The target was a Toprim domain-containing protein from Candidatus Pacearchaeota.

Target sequence: MNEKLLKEMDNAKGYLIIVEGKKDKWALEQLGFRNIFVIHETGKSLGEKIEQIQQICSKKDKACILTDFDKKGKQMYLLLKSKLNESGVRMYNTLRNSLLKERISHIEGLYKYMEKQEEKNETRRNNS

Starting minibinder sequence: MSERERLERLRRAVGSKLAEILRRNGLGEEGERVRREFEERFRGVPPEDAEEFAWTFAMDMLDKYRVPLKDKIEASDFIDEQLEKFRRG

The two are predicted to dock like this:
Amino acid sequence: MNEKLLKEMDNAKGYLIIVEGKKDKWALEQLGFRNIFVIHETGKSLGEKIEQIQQICSKKDKACILTDFDKKGKQMYLLLKSKLNESGVRMYNTLRNSLLKERISHIEGLYKYMEKQEEKNETRRNNS
Amino acid sequence: MSERERLERLRRAVGSKLAEILRRNGLGEEGERVRREFEERFRGVPPEDAEEFAWTFAMDMLDKYRVPLKDKIEASDFIDEQLEKFRRG
């Protein structure tokens, strides 16, 4: 079991999670995340989205960007990080860096990765 | 080519790209120091950690030197392309 990853995920549940699409949001909800902002919404400019995120982060003030880890998702991460920093939003980057190390290419895949880890832990527990 | 030779090629390519970006931003001496530090530290990184290390190191250094966003995106794209080549063999 990757106890550091689980702790980092638990820490992130207190922050605003920013994802690309509704499929990412659904996957994270299955893992217990509740405070999720979907960046790809119809009819809003990036500036409007940054304002919304800034307003949501007022008291707790940290956001966790979990765009996908493909080329386009990394570009979106850098753009969002830059704009949110300019707006004074603090970032929690630890989880994203750990997920990159685990070779998760898409946030939807995190659900399946965690499901497989749970199965592995049950086998180990039953054998001990 | 062997995995060791592919890792060496990845290391040199990324290090050189960081130096190039820093140099064209007026930071040539800093770019050479960043290249050397990357190459030294990358040598101790297990292959399974290569993507996380290379990308994270690059973005942290380019942030440190306040490199423009478009140059950070260029570095990110380049590193991703090199990692794809490494994985394919």
């Amino acid at each position: 079991m990757n106890e550091k990853l689980l702790k980092e995920m638990d820490n992130a549940k207190g922050y605003l999670i920013i994802v690309e699409g509704k499929k990412d949001k659904w996957a994270l909800e299955q893992l217990g995340f509740r405070n999720i902002f979907v960046i790809h919404e119809t009819g809003k400019s990036l500036g409007e989205k940054i304002e919304q995120i800034q307003q949501i982060c007022s008291k707790k003030d940290k956001a966790c960007i979990l765009t996908d880890f493909d080329k386009k998702g990394k570009q979106m991460y850098l753009l969002l990080k830059s704009k949110l920093n300019e707006s004074g939003v603090r970032m929690y980057n630890t989880l994203r860096n750990s997920l990159l190390k685990e070779r998760i290419s898409h946030i939807e895949g995190l659900y399946k990765y965690m499901e497989k880890q749970e199965e592995k832990n049950e086998t180990r527990r039953n054998n001990s | 080519m062997s995995e060791r030779e592919r890792l060496e090629r990845l290391r040199r390519a990324v290090g050189s790209k960081l130096a190039e970006i820093l140099r064209r931003n007026g930071l040539g001496e800093e770019g050479e120091r960043v290249r050397r530090e990357f190459e030294e530290r990358f040598r101790g990184v297990p292959p399974e950690d290569a993507e996380e290390f290379a990308w994270t190191f690059a973005m942290d250094m380019l942030d440190k030197y306040r490199v423009p966003l478009k140059d950070k995106i260029e570095a990110s794209d380049f590193i991703d392309e090199q990692l794809e080549k490494f994985r394919r063999g």

All structures and binding outcomes described here were computed predictions, not measurements.

## Round 1: L69F

The starting design served as the first reference. In its fourth helix, L69 rested against target residues L78, L79 and S82, and the substitution L69F enlarged this side chain. The variant underperformed in silico and could not be placed reliably on the target. A rigid aromatic ring probably fitted this largely hydrophobic patch less well than leucine.

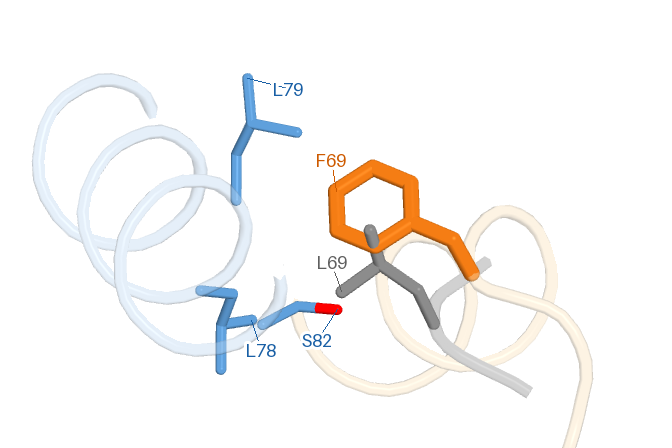
L69F beside target L78, L79 and S82, with the old side chain gray, the new one orange and the target's residues blue. Only one of the repeated predictions is pictured each time, with dashes for its possible hydrogen bonds; the discussion ignores those that don't recur across predictions.

## Round 2: D77R

Binder D77, also in helix 4, touched target K71 and hydrogen-bonded to Q75. D77R lengthened the side chain and reversed its charge. In silico, it underperformed the reference by a wide margin, and no dependable binding mode emerged. Arginine likely disrupted the hydrogen bond while bringing positive charge close to the target's lysine.

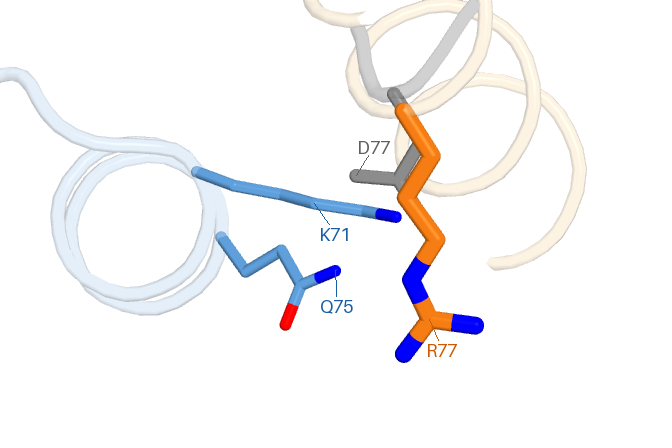
D77R overlaid on the reference pose, with target K71 and Q75.

## Round 3: S76L

The neighboring binder residue, S76, only grazed target K74 and L78. Replacing it with leucine gave a design that underperformed severely in silico. Its position on the target was uncertain, but crowding was a plausible cause: a small residue with little contact may still have no room to grow.

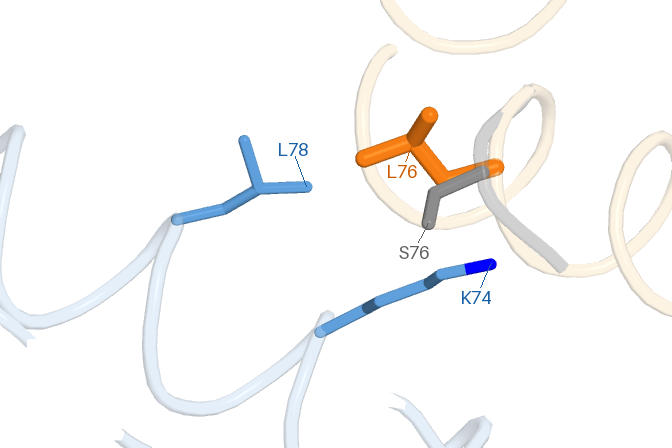
S76L overlaid on the reference pose, with target K74 and L78.

## Round 4: D63S

In binder helix 3, D63 formed a salt bridge with target K81. D63S put a short, neutral side chain in its place. The variant underperformed heavily in silico and yielded no trustworthy complex. Serine can form hydrogen bonds but cannot balance a lysine's charge, so the result suggested that this ion pair mattered.

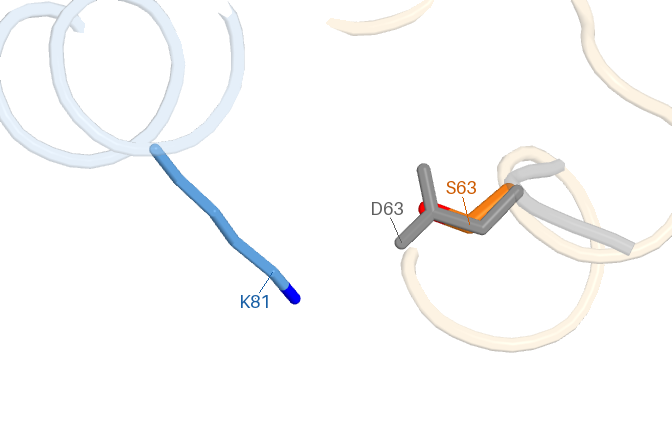
D63S overlaid on the reference pose, with target K81.

## Round 5: E81D

Binder E81, in helix 4, was salt-bridged to target K71. E81D kept the charge and shortened the side chain by one methylene group. This design outperformed the starting sequence in silico and became the reference.

D81 retained the salt bridge. Elsewhere, binder E51 lost contact with target L100, and binder R87 no longer lay near the like-charged target R103. The shorter acid may have held K71 with less flexibility, or a small shift may have eased repulsion between the arginines.

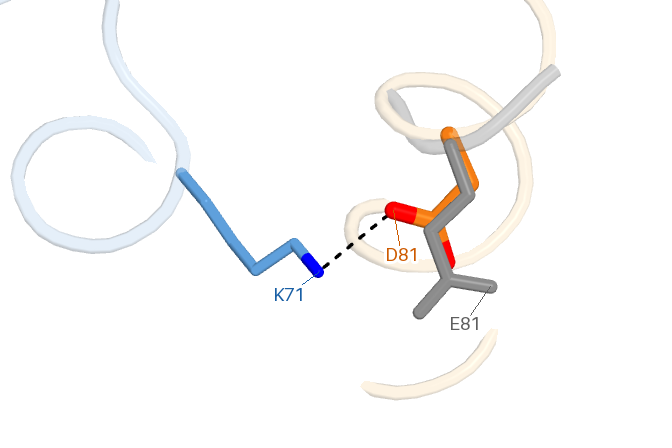
E81D beside target K71.

## Round 6: F86E

Near the end of binder helix 4, F86 had no consistent contact with the target. F86E exchanged its ring for an acidic group. The variant roughly matched the reference in silico and was not retained. E86 also stayed clear of the target, which probably explained the tolerance. Binder R87 again approached target R103 at no evident cost, weakening the case that this repulsion had been decisive in round 5.

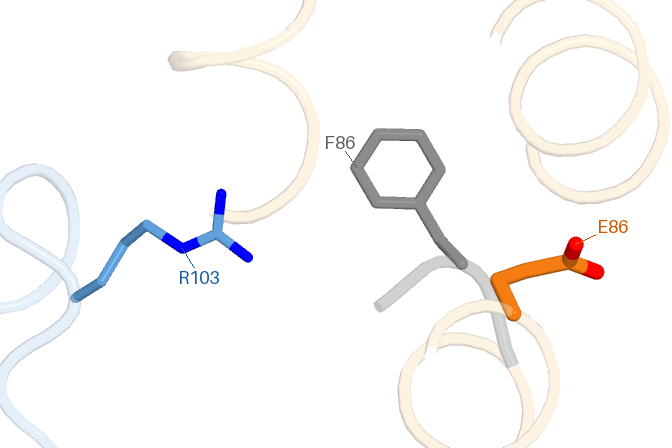
F86E, with target R103 shown.

## Round 7: D81R

D81R put a basic residue where binder D81 had paired with target K71. The design fell far behind, underperforming in silico with no credible docked arrangement. Both acids had formed a salt bridge from this position, whereas arginine would be expected to repel the lysine.

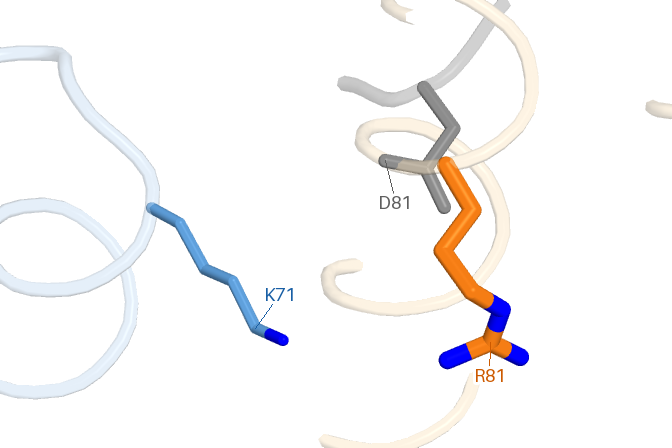
D81R beside target K71.

## Round 8: E52A

Binder E52, in helix 3, lay against target L100 and K101 without forming a salt bridge. E52A trimmed it to a methyl group. The variant outperformed the reference by a large margin in silico and replaced it, carrying E81D forward as well.

A52 touched the same target residues, so the contacts alone did not explain the gain. Alanine may have avoided burying a charge beside L100, and its strong helix preference may also have helped.

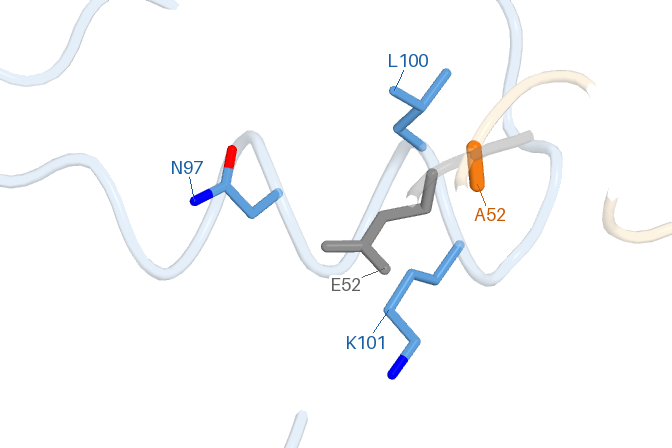
E52A beside target N97, L100 and K101.

## Round 9: W55F

In the new reference, W55 of binder helix 3 spanned target K74, Y77, L78 and L100. W55F substituted a smaller aromatic ring and underperformed sharply in silico. F55 still met K74, Y77 and L100 but no longer reached L78. The full breadth of tryptophan's fused rings was apparently needed to cover this surface.

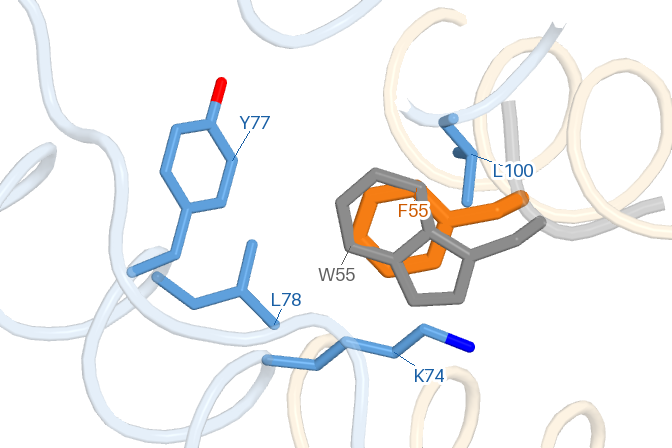
W55F among target K74, Y77, L78 and L100.

## Round 10: D77E

Binder D77 now touched both target K71 and Q75 and still hydrogen-bonded to Q75. D77E extended it without changing its charge. In silico, the result was a design that greatly underperformed. E77 preserved the hydrogen bond but lost the close packing with both residues. Since arginine had also fared poorly here, the site seemed to need a short side chain, and negative charge alone was insufficient.

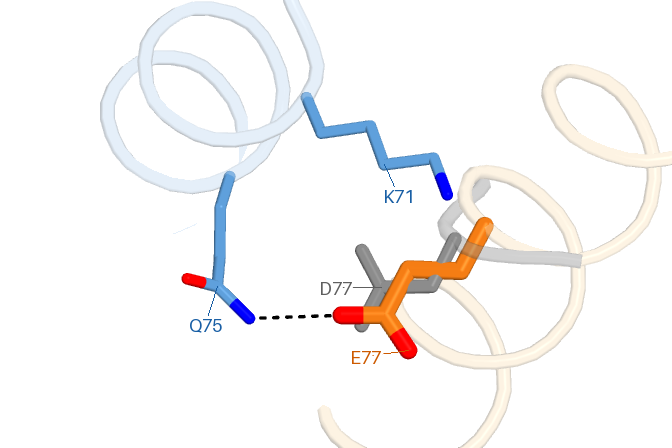
D77E beside target K71 and Q75.

## Round 11: W55M

W55M placed a flexible hydrophobic chain where the binder's tryptophan had covered target K74, Y77, L78 and L100. It underperformed markedly in silico, leaving the binder's placement unresolved. Methionine probably offered too little surface to replace the broad, flat indole.

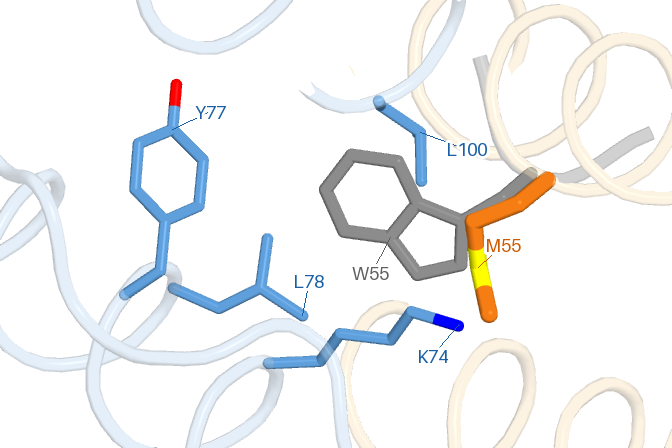
W55M overlaid on the reference pose, with target K74, Y77, L78 and L100.

## Round 12: W55Y

The same tryptophan, lying across target K74, Y77, L78 and L100, was next changed to tyrosine. This variant underperformed in silico, though less severely than those with phenylalanine or methionine. Y55 kept K74 and L100 but lost Y77 and L78. Once more, a smaller side chain seemed unable to span the patch, although the contacts did not explain why tyrosine cost less than phenylalanine.

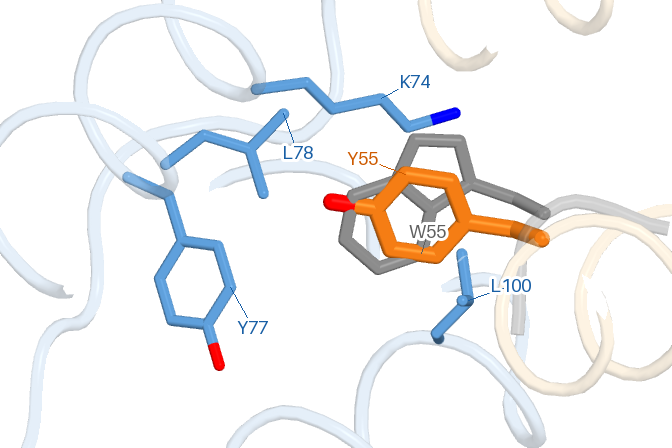
W55Y among target K74, Y77, L78 and L100.

## Round 13: L69F

L69F was tested again, now alongside E52A and E81D, with binder L69 still seated against target L78, L79 and S82. This time it underperformed by a wide margin in silico, and again no reliable complex was obtained. A loss in both backgrounds pointed to a local preference for the size and shape of leucine.

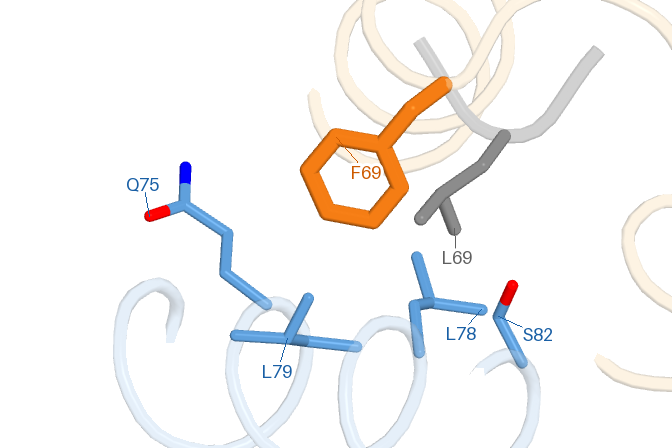
L69F beside target Q75, L78, L79 and S82.

## Round 14: T56I

Binder T56, in helix 3, made only glancing contact with target L100. T56I kept the branched shape while making the side chain larger and nonpolar. The design outperformed the reference in silico, and the substitution was carried forward.

I56 nestled against target N97, L100 and K101. It probably filled spare space beside the leucine and the aliphatic part of the lysine. In contrast to S76, this lightly engaged residue apparently had room to grow.

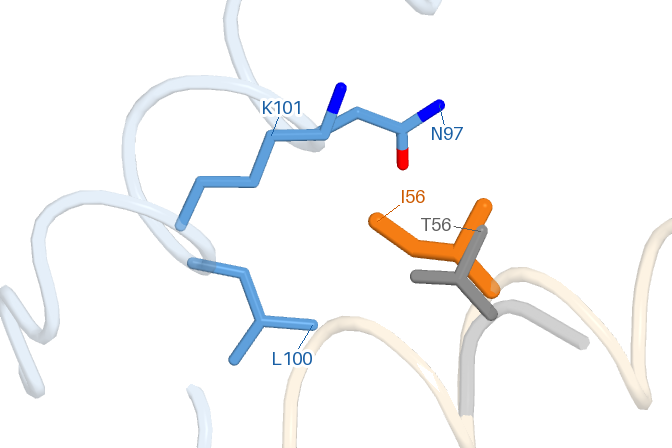
T56I beside target N97, L100 and K101.

## Round 15: M59E

One helical turn farther along, binder M59 leaned on target L78. With M59E, the design performed about as well as the reference in silico, and methionine was kept. E59 gave up L78 but contacted and hydrogen-bonded to target Y77 and formed a salt bridge with target K81. The new polar interactions appeared to offset the lost hydrophobic contact.

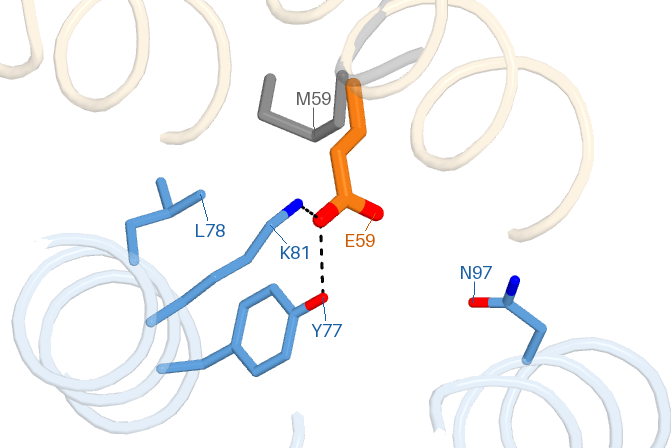
M59E beside target Y77, L78, K81 and N97.

## Round 16: G15A

G15, in binder helix 1, made no lasting contact with the target. G15A added a methyl group and left performance in silico essentially unchanged, so it was not adopted. A15 likewise lay away from the interface. Alanine generally stabilizes helices relative to glycine, but any such effect did not show in predicted binding.

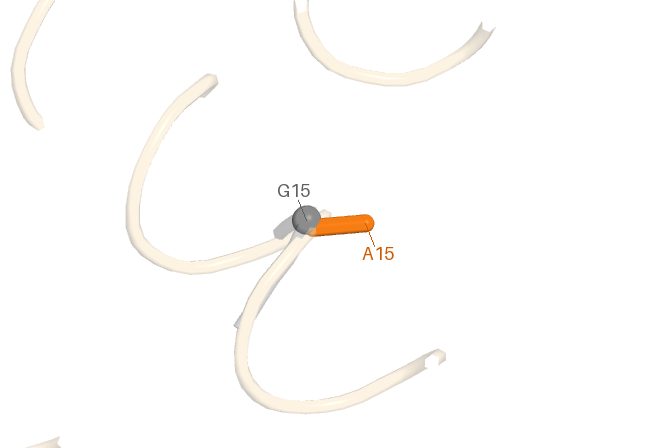
G15A, with no target residue near enough to be drawn.

## The resulting design

The best design combined E52A, T56I and E81D. It far outperformed the starting sequence in silico, and its interface was predicted with confidence.

Final sequence: MSERERLERLRRAVGSKLAEILRRNGLGEEGERVRREFEERFRGVPPEDAEAFAWIFAMDMLDKYRVPLKDKIEASDFIDDQLEKFRRG

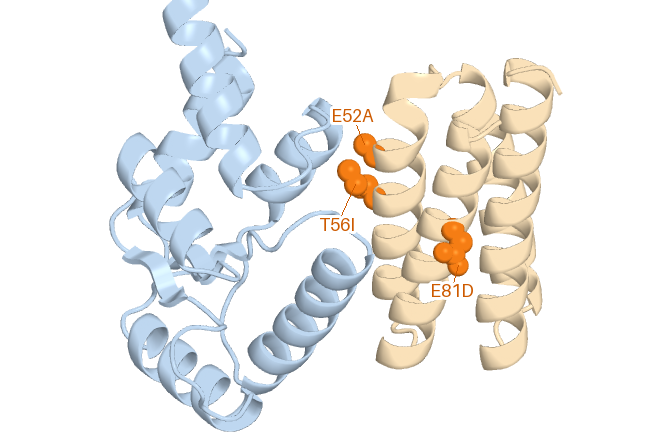
The whole final complex, with the target pale blue, the binder pale orange and the side chains that differ from the start as orange spheres.

## What the predictions favored

The modelled interface rested on binder helices 3 and 4, which covered a hydrophobic surface bordered by basic residues. At its center, the predictions favored tryptophan at binder position 55, across target K74, Y77, L78 and L100. They also favored leucine at 69, with a small residue at 76. Beside target L100 and K101, compact alanine at 52 and larger, nonpolar isoleucine at 56 did best. Position 59 accepted either methionine against target L78 or glutamate reaching target Y77 and K81.

Around this core, the predictions favored aspartates: binder D63 facing target K81, D77 against target K71 and Q75, and D81 paired with target K71. Binder D49 also formed a salt bridge with target R103, as did binder E51 and D80 with target K74, although these positions were never varied.

The changes to avoid, by these predictions, were arginine or a longer acid near target K71, loss of the charge at binder position 63, added bulk at 69 or 76, and a smaller side chain at 55. The substitutions away from the interface, at 15 and 86, made little difference.